# Sequence edits to a nanobody against a periplasmic or secreted lipoprotein

The target is a periplasmic or secreted lipoprotein, possibly a single domain of it, with this sequence: MSHKLPVVSGEEMVKYLARHGFVPQRQTSSHVVVQKGWRVFSVPLHRELKRGTLNGILKQAGIDGEEFRRTFR

The binder is a nanobody (VHH) that starts from this sequence: QVQLVESGGGLVQTGDSLRLSCAASGRTSNIYTMGWFRQAPGKERELVAAIGVLNGRTYYADFAKGRFTISRDNAKNMLYLRMSSLKPEDTAVYYCAARVPVTRGDYVSAKDYWGQGTQVTVSS

This is the structural model for those sequences.
């Protein structure tokens, strides 16, 4: 079992994705839709993203979990 | 739930221009990204260009930059690809595609819809 991913809020995740070139297309009170090229997906604006949600976002963004752990701040 | 129909393909000569069209119908309000892909015989399907439905932001593959233009008519639910300075290596089946983000509680994914494709053949 790999090490647990960092505890990340939805807002923190949107900021991280923006540094990786994902641009918000639409924001509601509950989520932000982000896009980079063909990749488009929603980020829930929870105070703490569940592990499965964080993993799903990383998969959709094409970001390796190990890279995320090393580069997230 | 989303139907995409391409048109405008055909046989052209090197240096020609061609405009592909894609009509979107069905549940189109959830589409956030549309794009064009192409597949030549014996090759993997590859992205040509994409456009954000709400913000109009475009992306082009390197081979398409400077020669191809993606655009969308929101009122008509039409997607276009204008191709200029065509080369034999642009010969392929071109597909219209749409991507719908899927959110079910905390589940994050996307659904892709594809047209049946339109053939573009560029002779030397």
């Amino acid at each position: 079992m790999s090490h647990k991913l960092p505890v990340v809020s939805g807002e923190e995740m949107v900021k991280y994705l923006a540094r990786h070139g994902f641009v918000p297309q639409r924001q509601t009170s509950s989520h932000v839709v982000v896009q980079k090229g063909w990749r488009v997906f929603s980020v829930p604006l929870h105070r703490e993203l569940k592990r499965g949600t964080l993993n799903g976002i990383l998969k959709q963004a094409g970001i390796d979990g190990e890279e995320f752990r090393r580069t997230f701040r | 739930q989303v139907q995409l129909v391409e048109s405008g393909g055909g046989l052209v000569q090197t240096g020609d221009s061609l405009r592909l069209s894609c009509a979107a119908s069905g549940r189109t309000s959830n589409i956030y990204t549309m794009g064009w892909f192409r597949q030549a015989p014996g090759k993997e399907r590859e992205l040509v260009a994409a456009i954000g439905v709400l913000n109009g932001r475009t992306y082009y593959a390197d081979f398409a930059k400077g020669r191809f233009t993606i655009s969308r008519d929101n009122a008509k639910n039409m997607l276009y690809l204008r191709m200029s300075s065509l080369k034999p290596e642009d010969t392929a089946v071109y597909y219209c595609a749409a991507r719908v983000p899927v959110t079910r509680g905390d589940y994050v994914s996307a659904k892709d819809y594809w047209g049946q494709g339109t053939q573009v053949t560029v002779s030397s």

The target's site spans strands (including Gln25, Arg26, His31, Val33, Gln35 and Val40 to Ser42), loops (including Gly37, Trp38, His46 and Lys50) and a helical surface (Thr53, Gly56, Ile57 and Gln60). The nanobody meets it with its three binding loops, CDR1 to CDR3, and part of its framework. Numbering is sequential along each chain.

All structures and outcomes here are computed, with the effect of each change inferred from a predicted interface rather than measured. Each round edits the best binder so far, called the reference.

Round 1. Tyr32 to Phe in CDR1, with Thr103 to Ile and Ala110 to Pro in CDR3, gives a predicted gain in affinity. Phe32 gives up a hydrogen bond to target Arg26 but still lies against Arg26 and Val33, and now against Gln25 too. Ile103 trades a hydrogen bond to target Ser42 for contact with His31 and Val33, while Pro110 settles onto target Gln60. Added nonpolar contact may outweigh the lost bonds, though no edit is isolated. All three enter the reference.

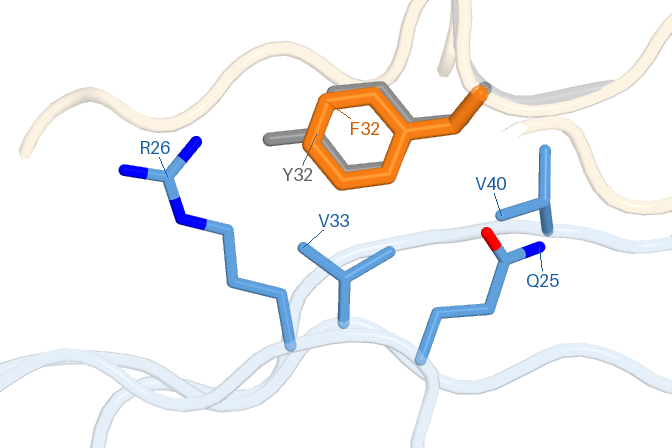
Tyr32 to Phe beside target Gln25, Arg26, Val33 and Val40, with the old side chain gray, the new one orange and target residues blue. Here and below, any dashes link polar atoms that lie close in one sampled model; the text follows the consensus of the predictions, so the two can differ.

Round 2. With Ala50 to Leu in CDR2 and Ser109 to Glu in CDR3, predicted recognition of the target is far poorer. Leu50 reaches target Gly37 as well as Trp38, but binder Leu47 loses Trp38 and binder Asn55 loses target Gln25. Position 109 only grazes target Gln60 in either form. Leucine's shape may disturb the seating of Trp38, although the new charge could also contribute.

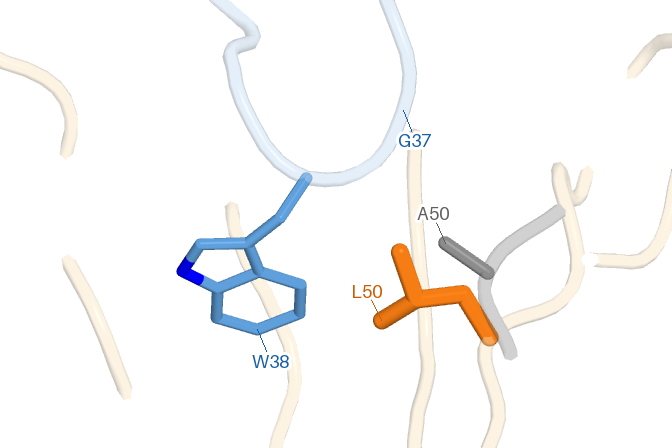
Ala50 to Leu beside target Gly37 and Trp38.

Round 3. For the CDR3 edits Ala98 to Ile, Asp106 to Gln and Pro110 to Ala, modelled binding strength shrinks. Neutral Gln106 stays against target Lys50 but lacks aspartate's salt bridge to it and its hydrogen bond to His46. Ala110 draws back from target Gln60, and position 98 remains marginal to Trp38. The lost charge pair is a plausible cause.

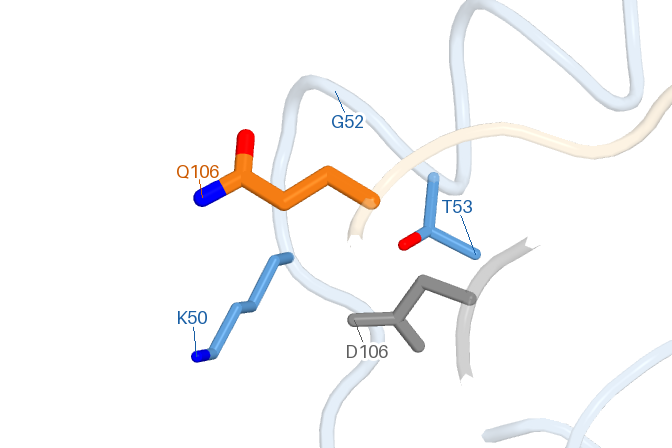
Asp106 to Gln near target Lys50, Gly52 and Thr53, with the old binder laid onto the new pose.

Round 4. Arg57 to Ser in CDR2, with Arg99 to Gly and Ile103 to Lys in CDR3, gives a large predicted loss in affinity. Arg99 lies along target Trp38 and Val40 and bonds to the Trp38 backbone, which glycine has no side chain to do. Lys103 leaves target His31 and Val33, while Ser57 swaps target Val23 for a hydrogen bond to Gln25. New contacts from binder Tyr107 and Asp112 apparently cannot make up for uncovering two largely nonpolar patches.

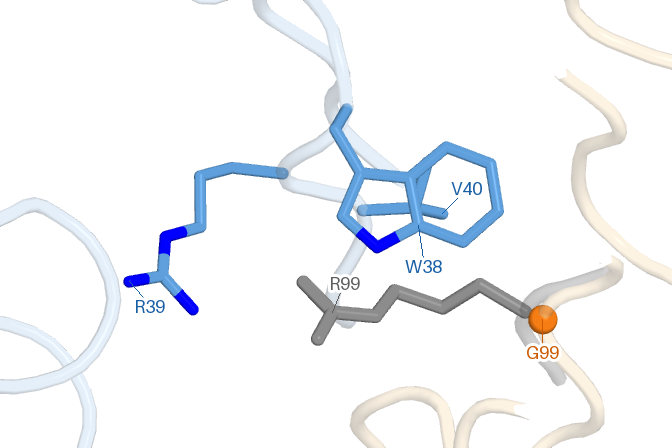
Arg99 to Gly beside target Trp38, Arg39 and Val40.

Round 5. With Asn55 to Asp in CDR2 and Arg99 to Pro, predicted recognition is better. Pro99 keeps the contact with target Trp38 and Val40 without arginine's hydrogen bond, and Asp55 leaves target Gln25. In CDR1, Asn30 gains a hydrogen bond to target Arg26, and Thr33 engages target Gln35 and the Gly37 backbone. Proline may stiffen CDR3 while supplying a compact nonpolar surface, but its share is not isolated. Both edits are carried forward.

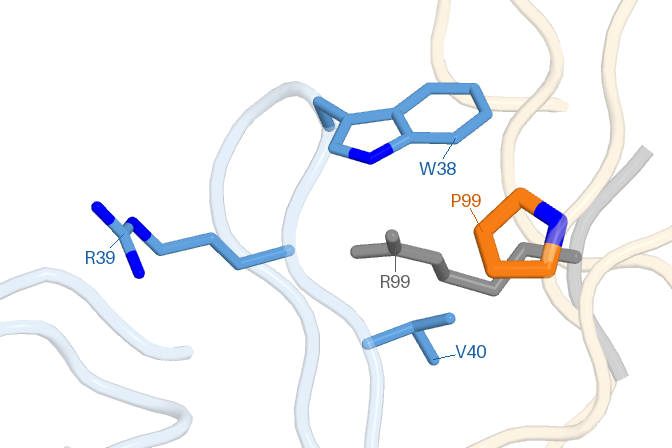
Arg99 to Pro beside target Trp38, Arg39 and Val40.

Round 6. For Leu54 to Lys in CDR2, Pro99 to Val and Asp106 to Ser, computed binding strength shrinks sharply. The variant cannot be placed reliably on the target, so its contacts are unknown. In the reference, Leu54 only brushes target Gln25, so losing the proline at target Trp38 and the charge at Lys50 seems the likelier explanation.

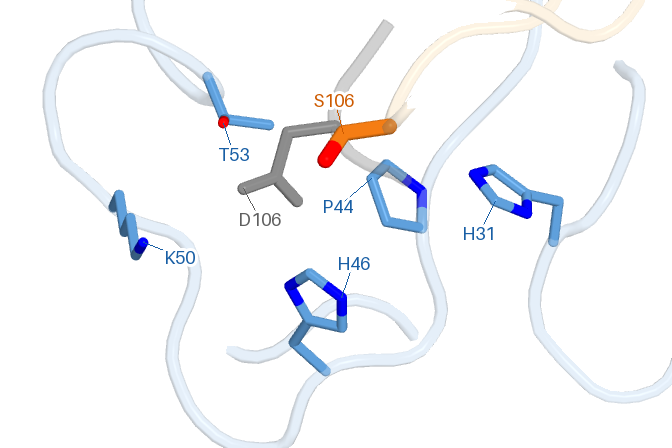
Asp106 to Ser with target His31, Pro44, His46, Lys50 and Thr53.

Round 7. Gly52 to Ile and Asp55 to Glu in CDR2, with Pro110 to Thr, give a predicted loss in affinity. Ile52 presses on target Gln35, Glu55 stays peripheral, and Thr110 bonds to the backbone of target Val40. Binder Thr33 loses packing against target Gln35 and Val40, and binder Tyr107 loses its backbone bond to target Ser42. New hydrogen bonds also form elsewhere, so the contacts do not clearly explain the result.

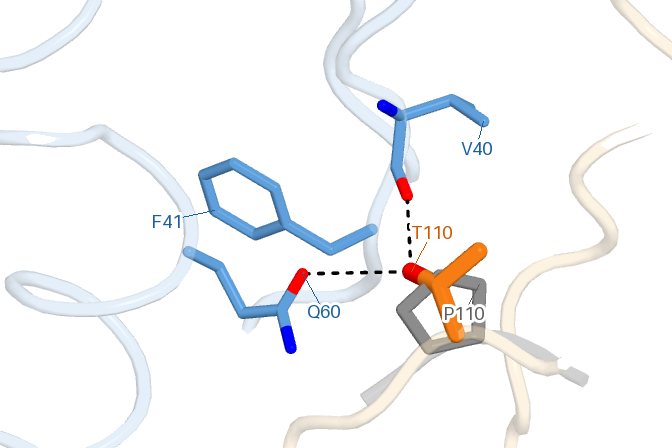
Pro110 to Thr beside target Val40, Phe41 and Gln60.

Round 8. With Phe32 to Gln and, in CDR3, Val102 to Asn, predicted recognition is far poorer. No dependable binding arrangement emerges. In the reference, Phe32 covers target Gln25, Arg26, Val33 and Val40, and Val102 makes a backbone hydrogen bond to target Ser42. Glutamine probably replaces the broad ring poorly, and asparagine may be less suited than valine to an extended backbone.

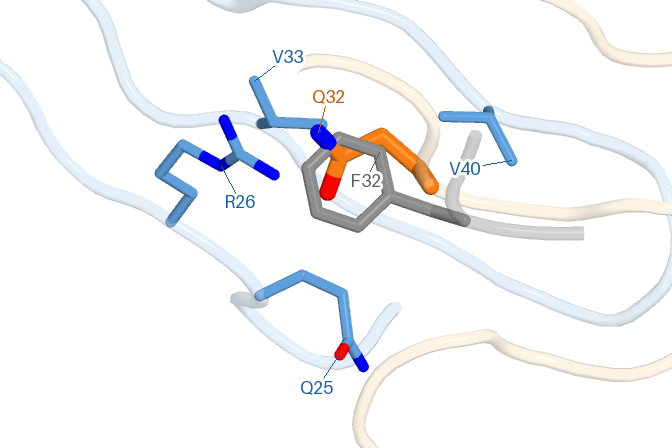
Phe32 to Gln with target Gln25, Arg26, Val33 and Val40.

Round 9. For Ala50 to Leu with Pro99 to Asp, expected binding strength falls steeply. The complex is again too uncertain to read. Both original residues touch target Trp38, where burying a carboxylate would probably be costly. Leu50 also features in the round 2 loss, so either edit could be responsible.

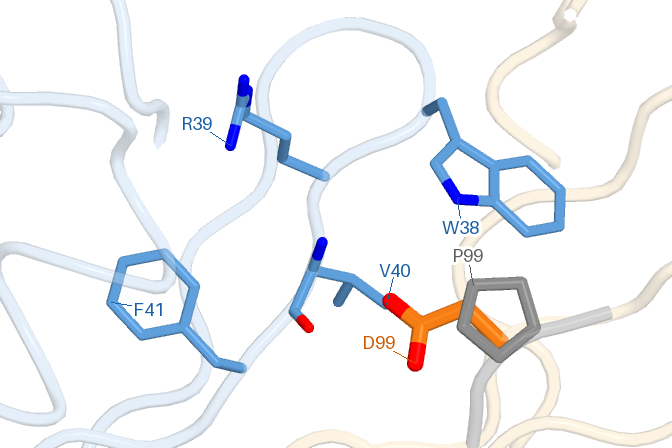
Pro99 to Asp near target Trp38, Arg39, Val40 and Phe41, with the variant laid onto the earlier design's pose.

Round 10. Asp106 to Tyr with Ser109 to Lys gives a large predicted loss in affinity. Tyr106 merely skims target Pro44, forfeiting the bonds to His46 and Lys50, and Lys109 loses the hydrogen bond that serine now makes to target Gln60. Binder Thr33 also sheds contacts, while Gly105 and Tyr107 gain some. As in round 3, the basic patch appears to prefer an acidic partner.

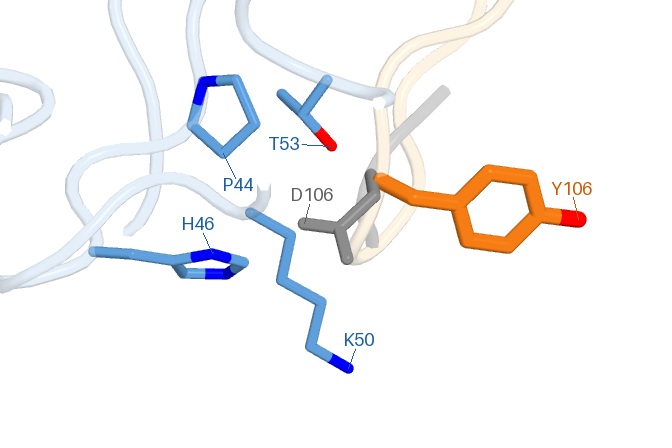
Asp106 to Tyr beside target Pro44, His46, Lys50 and Thr53.

Round 11. With Met34 to Trp in CDR1 and Tyr59 to Phe in CDR2, predicted recognition is essentially intact. Position 34 hardly meets target Trp38 in either form, and both rings at 59 rest on target Gly37, suggesting that the hydroxyl is dispensable. Neither edit is kept.

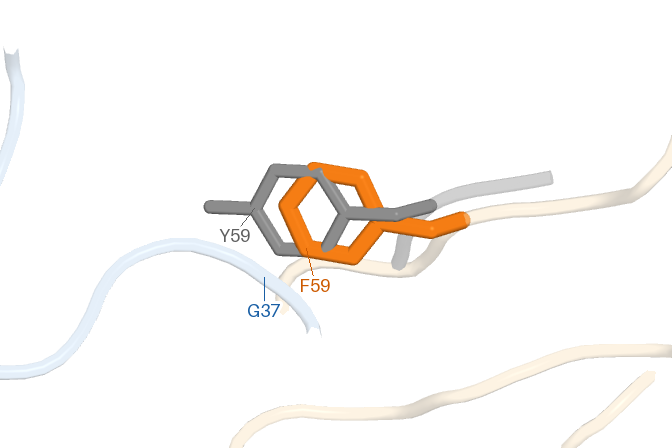
Tyr59 to Phe beside target Gly37.

Round 12. For Thr33 to Ile with, in CDR3, Asp112 to Glu, modelled binding strength grows. Ile33 lies against target Gly37 and Trp38, giving up threonine's hydrogen bond to the Gly37 backbone and its contacts with Gln35 and Val40. Neither acid at 112 touches the target consistently, and binder Pro110 regains target Gln60. A more hydrophobic neighbor may suit Trp38, though the contacts leave the cause open. Both edits join the reference.

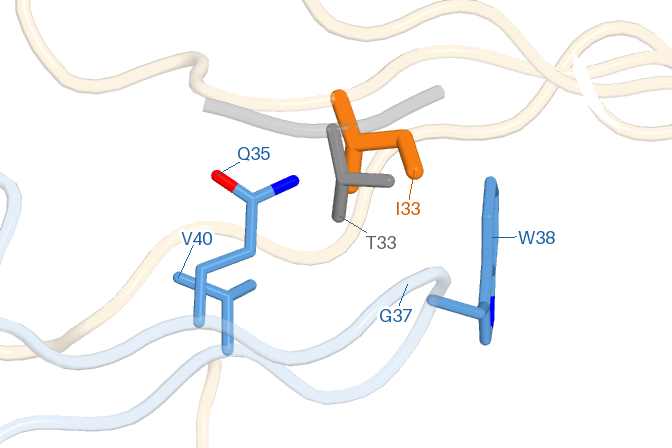
Thr33 to Ile beside target Gln35, Gly37, Trp38 and Val40.

Round 13. The CDR3 edits Ala98 to Gly, Arg104 to Ile and Gly105 to Asn give a large predicted loss in affinity. Positions 98 and 104 have little contact to lose, but Asn105 drops glycine's backbone bond to target His31. Binder Ile103, Tyr107 and Val108 lose contacts with target Val33, Ser42 and Gln60, respectively, as others form nearby. This spread suggests an altered loop shape.

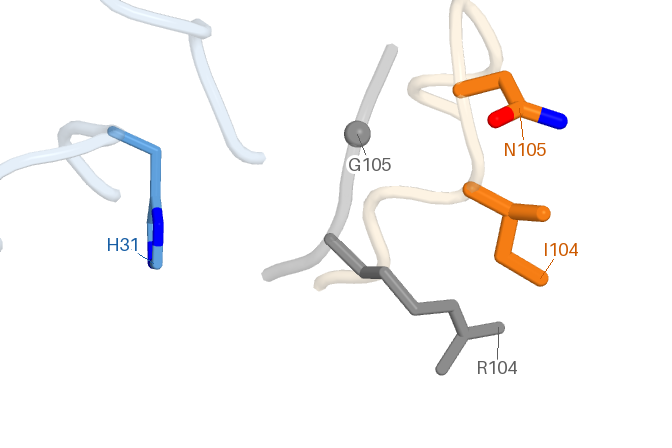
Gly105 to Asn and Arg104 to Ile near target His31.

Round 14. With Pro99 to Gly and Ile103 to Lys, predicted recognition is far poorer. Gly99 largely releases target Trp38 and Val40, and Lys103 leaves target His31 and Val33. The binder shifts, and CDR1 loses its hydrogen bonds to target Arg26. This echoes round 4 without the edit at 57, though the two edits remain unseparated.

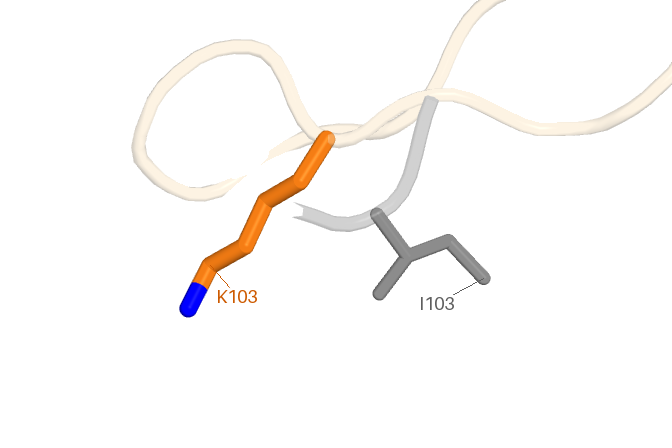
Ile103 to Lys, with the old binder laid onto the new pose and no target residue close enough to draw.

Round 15. For Asn30 to Tyr, Ala50 to Ile and Gly105 to Ala, computed binding strength persists at about the same level. Tyr30 exchanges a hydrogen bond to target Arg26 for contact with Val33, and Ile50 touches target Gly37 as well as Trp38. The backbone bond to target His31 passes from binder position 105 to Arg104. Gains and losses may cancel, and bulk alone at 50 seems tolerable. The reference stands.

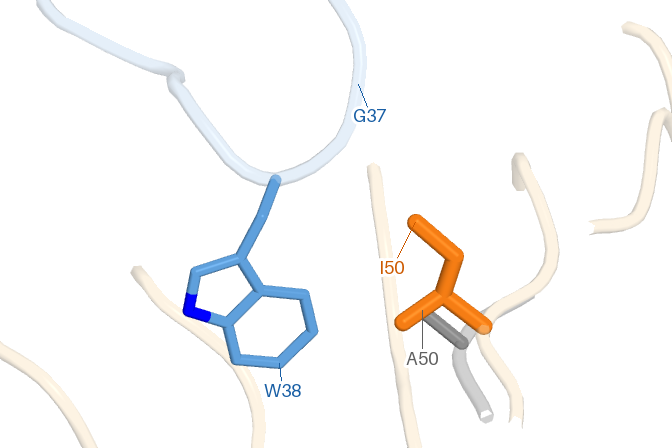
Ala50 to Ile beside target Gly37 and Trp38.

Round 16. Phe32 to Ile with, in CDR3, Pro101 to Thr gives a large predicted loss in affinity. Both new residues retain most of their neighbors, but both lose target Val33, as does binder Ile103. Uncovering this valine, where CDR1 and CDR3 converge, is a likely cause.

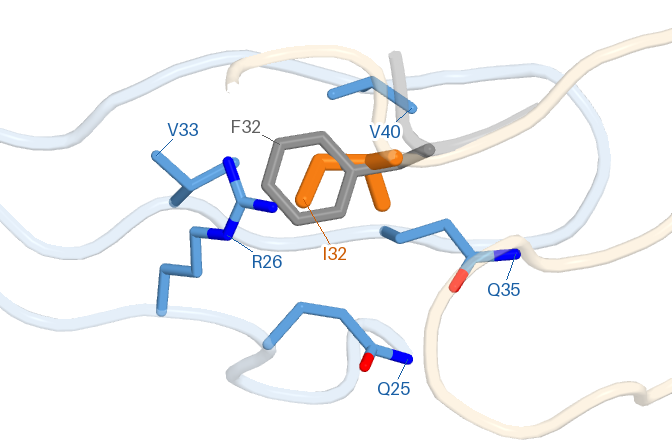
Phe32 to Ile beside target Gln25, Arg26, Val33, Gln35 and Val40.

Round 17. With the CDR3 edits Ala97 to Val, Ala98 to Val and Val108 to Asn, predicted recognition is poorer. Positions 97 and 98 meet target Trp38 much as before. Asn108 abandons valine's seat among target Phe41, Gly56, Ile57 and Gln60, a mostly nonpolar surface that probably suits an amide poorly.

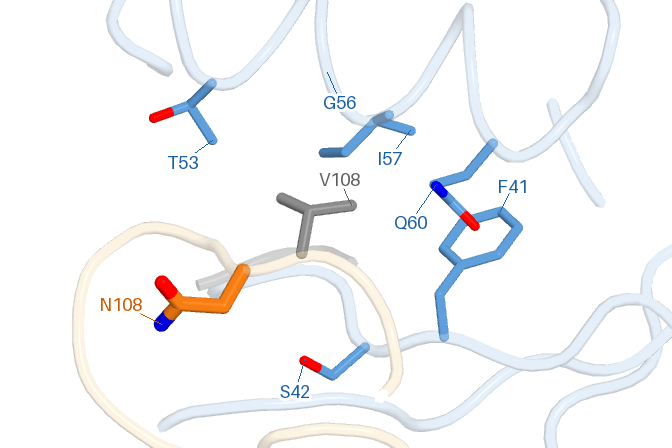
Val108 to Asn near target Phe41, Gly56, Ile57 and Gln60.

Round 18. For Phe32 to Leu, Pro99 to Lys and Gly105 to Val, expected binding strength shrinks greatly. Leu32 retains only target Val40, Val105 loses target His31, and the CDR1 hydrogen bonds to target Arg26 disappear. Lys99 engages target Trp38 and Val40 much as arginine does, so the visible losses lie mainly around the other two edits.

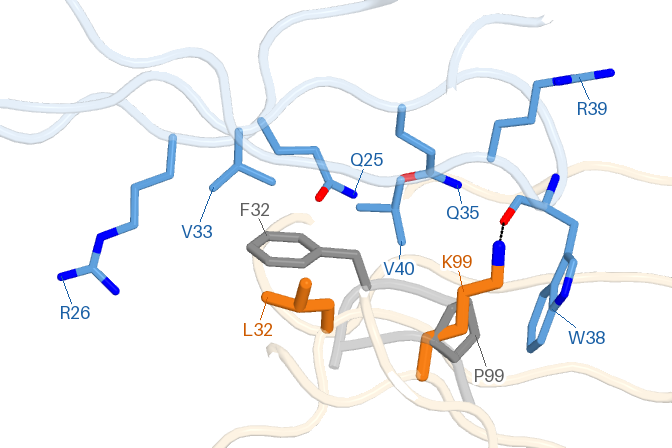
Phe32 to Leu and Pro99 to Lys with target Gln25, Arg26, Val33, Trp38 and Val40.

The best design is the reference from round 12, which has a confidently modelled interface and is predicted to bind far better than the start. It carries Tyr32 to Phe, Thr33 to Ile, Asn55 to Asp, Arg99 to Pro, Thr103 to Ile, Ala110 to Pro and Asp112 to Glu.

Its sequence is: QVQLVESGGGLVQTGDSLRLSCAASGRTSNIFIMGWFRQAPGKERELVAAIGVLDGRTYYADFAKGRFTISRDNAKNMLYLRMSSLKPEDTAVYYCAAPVPVIRGDYVSPKEYWGQGTQVTVSS

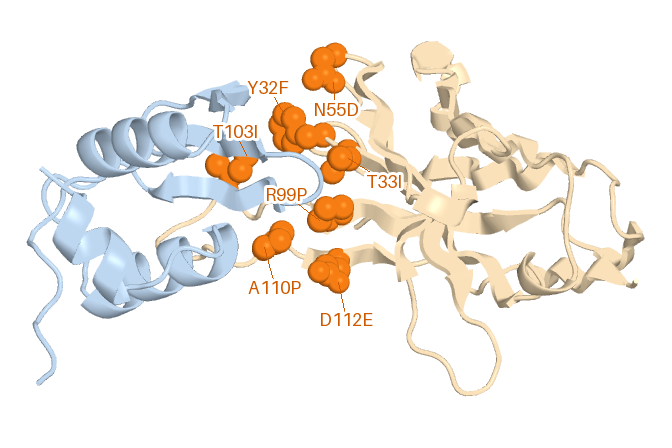
The final complex, with the target pale blue, the binder pale orange and side chains that differ from the start as orange spheres.

Because every round combines edits, preferences at single positions are inferences. The predictions favor nonpolar cover of three target patches: binder Phe32, Pro101 and Ile103 around target Val33; binder Ile33, Phe37, Ala50, Ala97 and Pro99 around target Trp38; and binder Val108 between target Phe41 and the helix, with Pro110 against Gln60. They also favor an acid at binder position 106, facing target His46 and Lys50, and a CDR3 shape that preserves backbone bonds to target His31 and Ser42.

The predictions disfavor designs that remove the aromatic ring at binder position 32 or the charge at 106, or that put polar residues at 101, 103 or 108. Leu at 50, Asn or Val at 105, and Gly, Val, Asp or Lys at 99 appear only in designs predicted to bind far more weakly, and are best avoided.